Interviewer: The target is the beta sliding clamp from Halobacteroidaceae: MKVEVNQKEFYQAIQTVKKAVSTKTTLPILSGILLRTQGNTLKLVGTDLEIGIECFVDATVTTEGDIVLPAKYLASIIRELPNEKVILATEPSNNTSQIKCDNSQFNIHGSAADEFPLLPEIESNTKFSISQQKLKKIINQIEFAVSEDENKPFLTGGLLILNDQKVELVATDTYRLAYREDEISQETSATEKAIIPNKTLTELSKLLDKSADEVEIVITENQILFTFAGISIVSRLIEGQFPNYQQVIPNQTKTQVEVDKNTLLQATKRAALLAKKESNIIKINFESNRLIITSNAPEIGQAYEEVPVSLTGPESEIAFNASYLMDCLKEIDKEKVIIELSGALAPGVIKTNSEQKYIYVIMPVRSA

The starting minibinder is: NDEEEEALEDMIELLREALEEDDLDSAIDMYPWIVFFIVNTGVDNEEKIEEVRELGRELREQLAR

This is the structural model for those sequences.
């Protein structure tokens, strides 16, 4: 193989596919990036067998071929090269590669591409499209709520639901739950459900931009494919039954406030400064025209914040984990949020006032 | 694990307090979440699970009158 690529474009493609490469694998070839010529392009592929990422760079192809190169060293080398053309030449007989750019030259040892796993070709009747901006927003509003407990793999991902012209995404760790829905232009013939690994959601979100350009999504029984901006992400789905989240969302509440989101977030953040040293607990008193947010760290001091609100229903109080409250507030792009309570001893609900539903449910904490 | 058992104990205390105060609106919301927690974490403490069953029966009785 002998190809010429632009250094900056090549580095960006390496970083893109490297998101799927694992540093902790029992298959050494998976620590590498597959490089393969395809017409007037160079295809790059990274995978850890759970997620695979593929993209392309424009190339001048002198000799067709392929190779697998170590992702860590390839990324480091290309990062430090000048923004000039990069010449990559492979010797098939010993799987070595020469990288030339300007006055610099590197030789690196690679592996034959024939043992690198092929990304599956996904064919399904279940296809839909959604804008990059909308998908990125939906993911960011729920992904933080996944469990980190590998002993419960069905909680370590987000549940995607397709039904009619609606997409829903749900995540929970059994202490809080985040739900986000939106509309899609395509009607599905049947309800489809898929548990998407958090790594897939996280890396997808980083690669999505804020444009109206579309992501094509294909779902099968055990895999999902995202295609956008010349990037393809294939992911295995998590097996198992996602929890029945609908039964734990309160049907009726008594106390409701509407509050400026940024004001609440900043007040919570300040109160959390002291709470983080101890229990991470904040207490919120719901009064007719204000929230009173307090925290106490016995060896440090107390925090007191007032936030103006419009209250409906009885006054109330509740204590939350400060980080859980901030997690959802950081991801809300609306000016106002709605907080709903049934009382001090039941989960709190945070909603946005929009047609595209966002619901976040937080368990109360016991406070002294 | 120990964190899950402690969390379950805290949730049980919240439900018990709601029932003792006749705060049925809180109890109606809290009980399903405790069940959801037990099922999905797999916490295996028979004494606490039986306590949840007893509180569930008490809730149903209070809803009936």
């Amino acid at each position: 193989m002998k190809v010429e690529v632009n250094q900056k474009e090549f580095y960006q493609a390496i970083q893109t596919v490297k998101k799927a490469v694992s540093t902790k694998t029992t298959l050494p070839i998976l620590s590498g990036i597959l490089l393969r010529t395809q017409g007037n392009t160079l295809k790059l592929v990274g995978t850890d067998l759970e997620i695979g990422i593929e993209c392309f760079v424009d190339a001048t192809v002198t000799t067709e071929g392929d190779i697998v190169l170590p992702a860590k060293y390839l990324a480091s080398i290309i990062r430090e090269l000048p923004n000039e053309k990069v010449i990559l030449a492979t010797e098939p007989s010993n799987n070595t590669s020469q990288i030339k750019c300007d006055n610099s030259q590197f030789n690196i040892h690679g592996s034959a591409a024939d043992e690198f796993p092929l990304l599956p070709e996904i064919e399904s009747n279940t296809k839909f499209s959604i804008s990059q901006q909308k998908l990125k927003k939906i993911i960011n509003q729920i992904e933080f709520a996944v469990s980190e407990d590998e002993n419960k793999p069905f909680l370590t991902g987000g549940l995607l639901i397709l039904n009619d012209q609606k997409v829903e995404l749900v995540a929970t760790d059994t202490y809080r739950l985040a739900y986000r829905e939106d509309e899609i232009s395509q009607e599905t013939s049947a309800t489809e459900k898929a548990i998407i690994p958090n790594k897939t959601l996280t890396e997808l979100s980083k690669l999505l931009d804020k444009s109206a350009d579309e992501v094509e999504i294909v779902i099968t029984e055990n895999q999902i494919l995202f295609t956008f901006a010349g990037i393809s992400i294939v992911s295995r789905l998590i097996e198992g039954q996602f929890p029945n989240y609908q039964q734990v969302i309160p049907n009726q509440t008594k106390t409701q406030v509407e509050v400026d989101k940024n004001t609440l977030l900043q007040a919570t953040k300040r109160a959390a400064l002291l709470a983080k040293k101890e229990s991470n607990i904040i207490k919120i008193n719901f009064e007719s025209n204000r929230l009173i947010i307090t925290s106490n760290a016995p060896e440090i001091g107390q925090a007191y914040e007032e936030v103006p609100v419009s209250l409906t229903g009885p006054e109330s109080e509740i204590a939350f984990n400060a980080s859980y409250l901030m997690d959802c507030l950081k991801e809300i792009d609306k000016e106002k949020v709605i907080i709903e309570l049934s009382g001090a001893l039941a989960p709190g609900v945070i909603k946005t006032n929009s047609e595209q539903k966002y619901i976040y449910v937080i368990m109360p904490v016991r406070s002294a | 694990n120990d964190e899950e058992e402690e969390a379950l104990e805290d949730m049980i205390e919240l439900l018990r307090e709601a029932l003792e105060e006749d705060d049925l609106d809180s109890a109606i919301d809290m009980y399903p979440w405790i069940v959801f927690f037990i099922v999905n974490t797999g916490v295996d403490n028979e004494e606490k699970i039986e306590e949840v069953r007893e509180l569930g029966r008490e809730l149903r009785e209070q809803l009936a009158r």

All structures and outcomes here are computed predictions, untested by experiment.

The first variant makes the binder replacements Leu14Phe, Glu17Asp and Phe36Tyr. On the target, Leu14 touches Arg366, Glu17 touches Leu345, and Phe36 meets Thr174, Pro243 and Val248. What happens?

Designer: It is inferior by the score, so the start remains the working design. Phe14 reaches more of the target, but Asp17 trades Leu345 for a salt bridge to Arg366, and Tyr36 trades Thr174 for Thr172. These contacts single out no cause.

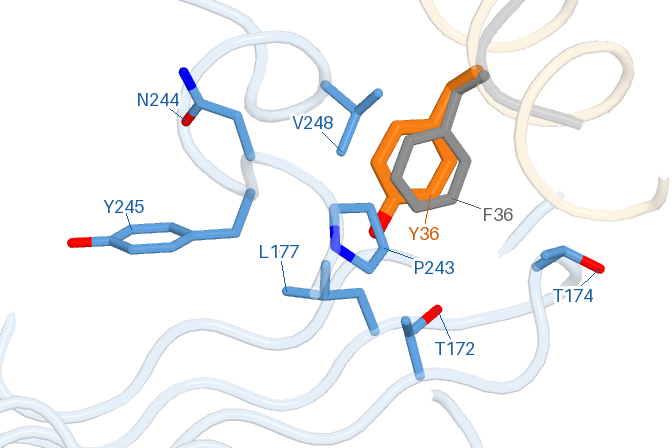
Phe36Tyr near target Thr172, Thr174 and Pro243, with the old side chain gray, the new orange and target residues blue. Dashes in these pictures mark polar contacts in a single prediction; the text counts only contacts that most of the models share.

Interviewer: What about Leu14Met, Glu21Arg and Phe36Trp? Leu14 and Phe36 start as before, and Glu21 grazes target Leu345.

Designer: The predicted effect is positive, and this becomes the working design. Met14 adds target Leu345 and Pro364, while Arg21 stays peripheral. Trp36 adds target Thr172, Leu177 and Gln247, and hydrogen-bonds to the Asn244 backbone. Its larger ring, which carries an NH donor, probably fills this site better, though Met14 may share the credit.

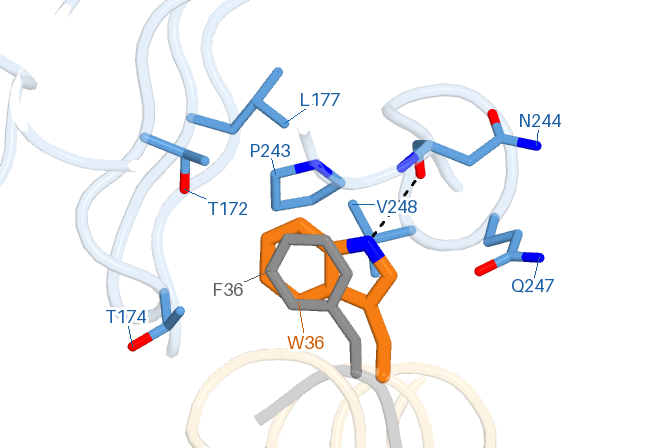
Phe36Trp among target Leu177, Pro243, Asn244 and Gln247.

Interviewer: Next come Ala18Ile, Asp29Glu and Pro32Asp. Ala18 touches target Leu345, Asp29 meets target Pro250 and hydrogen-bonds to Ser342, and Pro32 skims target Gln247 and Val248.

Designer: The score is essentially unchanged, and none is kept. Ile18 and Glu29 retain the same partners and Asp32 stays marginal, which may explain the tie.

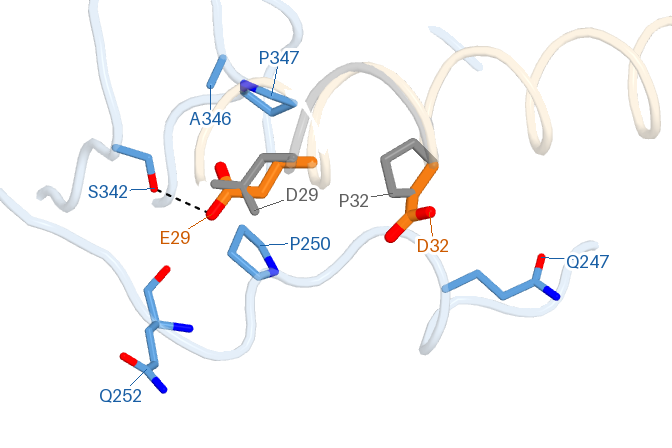
Asp29Glu and Pro32Asp near target Gln247, Pro250 and Ser342.

Interviewer: And Glu4Asp, Ala18Trp and Asn40Tyr? Glu4 forms a salt bridge with target Lys152, near the like-charged Asp149. Ala18 and Asn40 touch target Leu345 and Pro243, respectively.

Designer: This variant is far inferior by the score. It cannot be placed reliably on the target, so there are no contacts to interpret. Crowding by the new rings is only a guess.

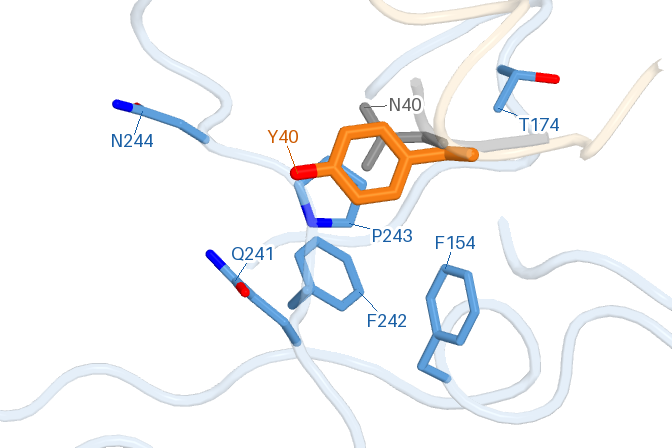
Asn40Tyr near target Phe154, Thr174 and Pro243.

Interviewer: How do Met14Phe, Ser26Ala and Trp36Phe fare? Met14 and Trp36 hold the contacts you described, and Ser26 rests against target Leu345.

Designer: Their predicted effect is negative. Phe36 gives up target Leu177, Gln247 and the Asn244 hydrogen bond. That plausibly outweighs Phe14's added contact with target Val365, although contacts also shift elsewhere.

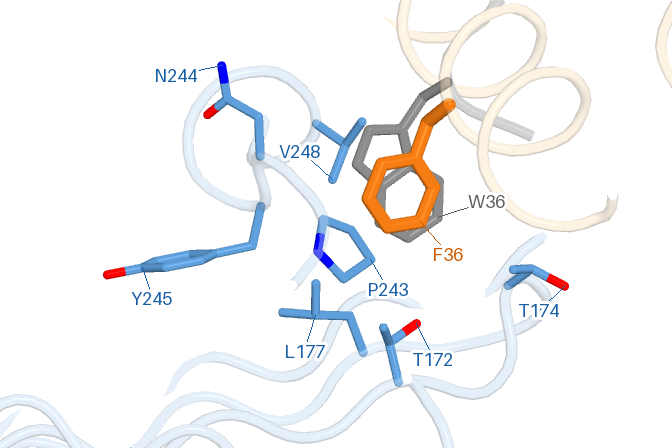
Trp36Phe among target Leu177, Pro243 and Asn244.

Interviewer: Consider Glu4Tyr, Asp25Tyr and Thr41His. Glu4 and Asp25 form salt bridges with target Lys152 and Lys254, and Thr41 touches target Lys152 and Thr174.

Designer: By the score, that is inferior. Tyr4 and His41 hydrogen-bond to target Asp149 and Thr174, and Tyr25 still lies against target Lys254. Both salt bridges disappear, however, and the new bonds may not compensate.

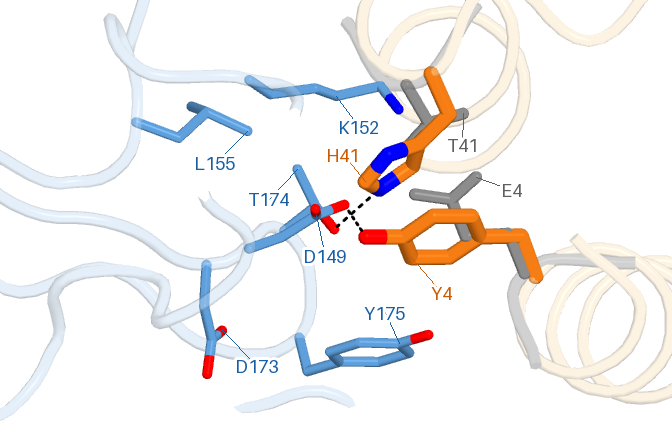
Thr41His and Glu4Tyr near target Asp149, Lys152 and Thr174.

Interviewer: What of Asp29Asn, Trp33Tyr and Asn40Ala? Asp29 contacts target Pro250 and Ser342, and Asn40 target Pro243. Trp33 hydrogen-bonds to the target's Thr174 backbone, amid neighbors including Tyr175, Arg176, Val248, Pro347, Val361 and Met363.

Designer: This variant is superior by the score, and all three replacements join the working design. Tyr33 keeps the backbone bond with a smaller footprint, on target Val248, Pro347 and Met363. Ala40 still touches target Pro243. Asn29 adds a hydrogen bond to the target's Gln252 backbone, probably because an amide can donate where a carboxylate cannot. That may help, but no replacement is tested alone.

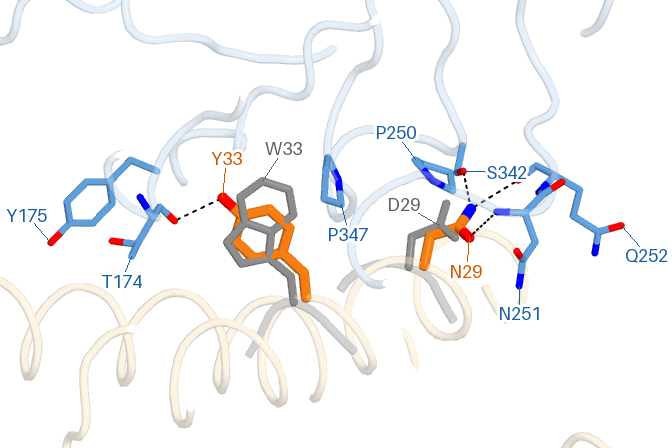
Trp33Tyr and Asp29Asn near target Thr174, Gln252 and Ser342.

Interviewer: Now take Ala7Phe, Asn29Ile and Trp36Val. Ala7 touches target Tyr175, Asn29 bonds to target Gln252 and Ser342, and Trp36 fills the site around target Pro243.

Designer: The predicted effect is negative. Phe7 adds target Met363, but Ile29 exchanges its hydrogen bonds for nonpolar contacts, and Val36 reaches only target Gln247 and Val248. Those losses likely dominate.

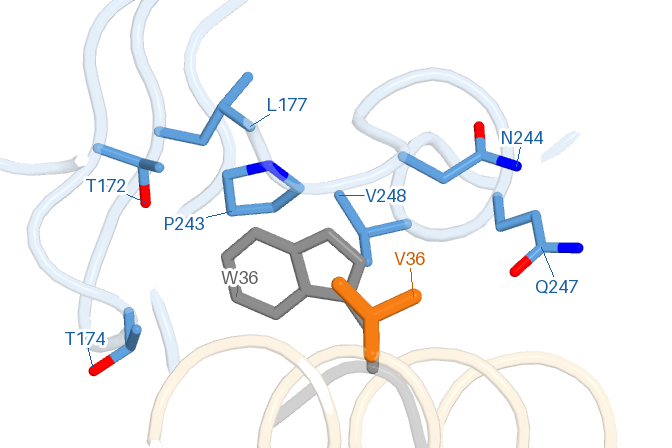
Trp36Val among target Pro243, Gln247 and Val248.

Interviewer: What follows from Glu17His, Tyr33Phe and Ala40Leu? On the target, the old residues meet Leu345, the Thr174 backbone and Pro243, respectively.

Designer: The predicted effect is strongly negative. His17 keeps target Leu345, but Phe33 lacks the hydroxyl for the backbone bond. Leu40 adds target Thr174, while Trp36, a helical turn away, loses target Gln247. Both the missing bond and crowding could contribute.

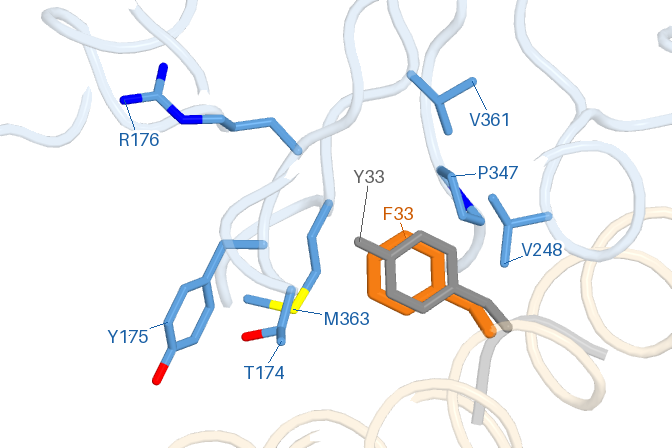
Tyr33Phe among target Thr174, Tyr175 and Met363.

Interviewer: And Asp23Asn, Pro32Ile and Ala40Leu? Asp23, in the binder's loop, brushes target Lys254 and Ser342, Pro32 skims target Gln247, and Ala40 meets target Pro243.

Designer: The variant is far inferior by the score. Asn23 and Ile32 remain marginal. Leu40 again reaches target Thr174, and Trp36 again loses target Gln247. The repetition suggests that leucine disturbs the tryptophan's fit, though the other replacements could affect the binder's fold.

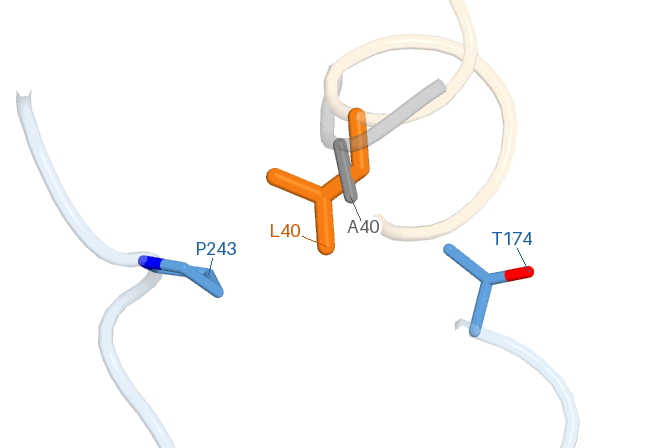
Ala40Leu beside target Thr174 and Pro243.

Interviewer: How about Ala18Met, Tyr33Phe and Phe37Tyr? Ala18 touches target Leu345, Tyr33 bonds to target Thr174, and Phe37 lies against target Thr174 and Tyr175.

Designer: They have a large negative predicted effect. Met18 adds target Ala346, but Phe33 loses the hydrogen bond, Tyr37 loses target Tyr175, and binder Glu17 and Ser26 leave target Leu345. Both Phe33 variants fare badly, which hints that the hydroxyl matters.

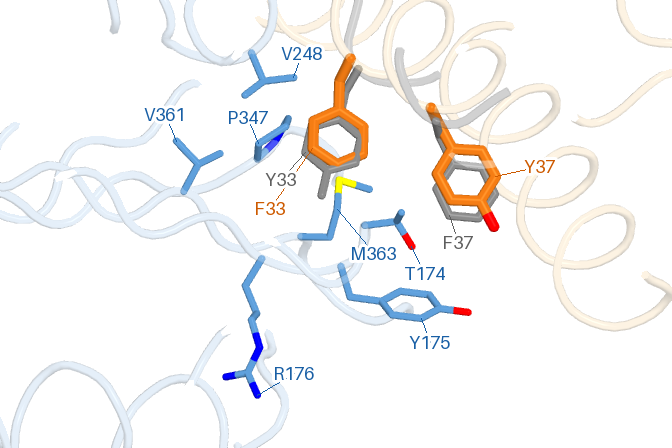
Tyr33Phe and Phe37Tyr near target Thr174, Tyr175 and Met363.

Interviewer: Next are Asp23Arg, Asn29Asp and Ala40Val. Asp23 grazes target Lys254 and Ser342, Asn29 bonds to target Gln252 and Ser342, and Ala40 touches target Pro243.

Designer: This is inferior by the score. Arg23 bonds to the target's Ser342 backbone but brings positive charge near Lys254. Asp29 loses the bond to target Gln252. Val40 adds target Leu155 and Thr174, while Trp36 loses target Leu177. Repulsion, the lost bond or crowding could each be responsible.

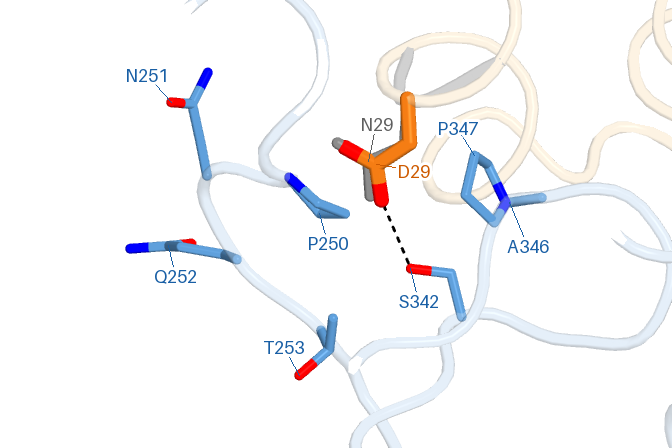
Asn29Asp near target Pro250, Gln252 and Ser342.

Interviewer: What do Met14Arg, Glu17Asp and Ala18Ser do? All three old residues touch target Leu345, and Met14 also meets target Pro364 and Arg366.

Designer: Their predicted effect is negative. Arg14 hydrogen-bonds to the target backbone at Leu345 and Pro364 but sits near the like-charged Arg366. Asp17 and Ser18 leave target Leu345, and binder Met30 shifts there from target Met363 and Pro364. Repulsion and poorer packing seem the likely costs.

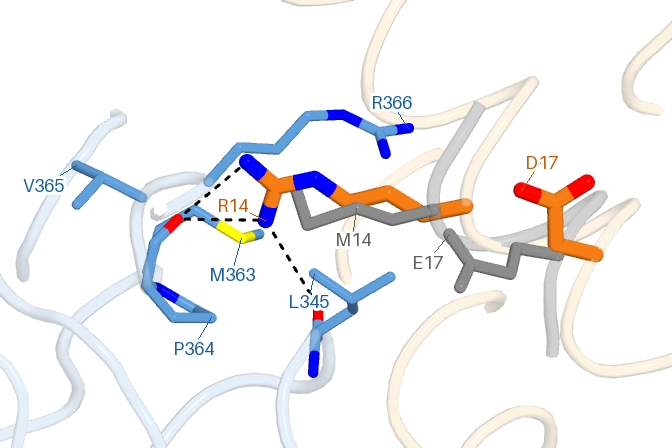
Met14Arg and Glu17Asp near target Leu345, Pro364 and Arg366.

Interviewer: And Glu17Met, Asp23Gln and Trp36Ser? Glu17 touches target Leu345, Asp23 brushes target Lys254 and Ser342, and Trp36 occupies the site around target Pro243.

Designer: By the score, this is far inferior. Met17 keeps target Leu345 and Gln23 stays peripheral, but Ser36 scarcely reaches the target, and binder Ala40 loses target Pro243. Emptying the tryptophan's site is the likeliest explanation.

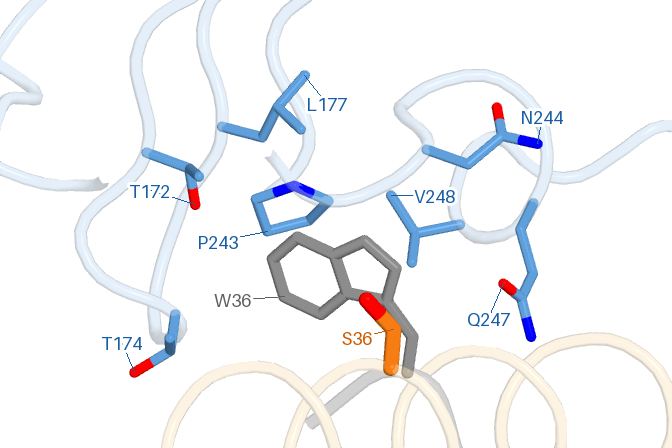
Trp36Ser among target Leu177, Pro243 and Val248.

Interviewer: Which design is best overall?

Designer: The working design carrying Leu14Met, Glu21Arg, Asp29Asn, Trp33Tyr, Phe36Trp and Asn40Ala. It is superior to the start by the score, and its interface is predicted with confidence. Its sequence is: NDEEEEALEDMIEMLREALERDDLDSAINMYPYIVWFIVATGVDNEEKIEEVRELGRELREQLAR

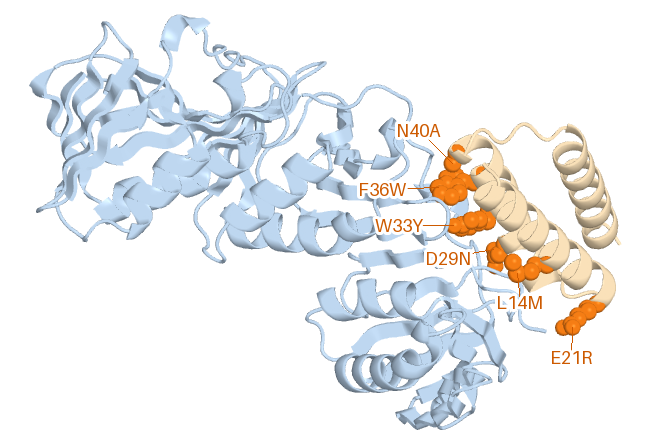
The final complex, with the target pale blue, the binder pale orange and side chains that differ from the start as orange spheres.

Interviewer: So what does this target want from a binder?

Designer: The replacements come in groups, so individual preferences are inferred. On the binder's second helix, the predictions favor side chains that combine packing with hydrogen bonds to the target's backbone: Trp36 to Asn244, Tyr33 to Thr174 and Asn29 to Gln252. Beside them they favor a small Ala40, with Met30 and Phe37 retained for nonpolar contact. On the first helix, flexible, uncharged Met14 suits target Leu345, Pro364 and Arg366. Acidic binder residues at 4 and 25 appear worth keeping opposite target Lys152 and Lys254.

The predictions disfavor shrinking binder position 36, removing the hydrogen-bond donor at 29 or 33, enlarging 40, and placing positive charge near target Lys254 or Arg366.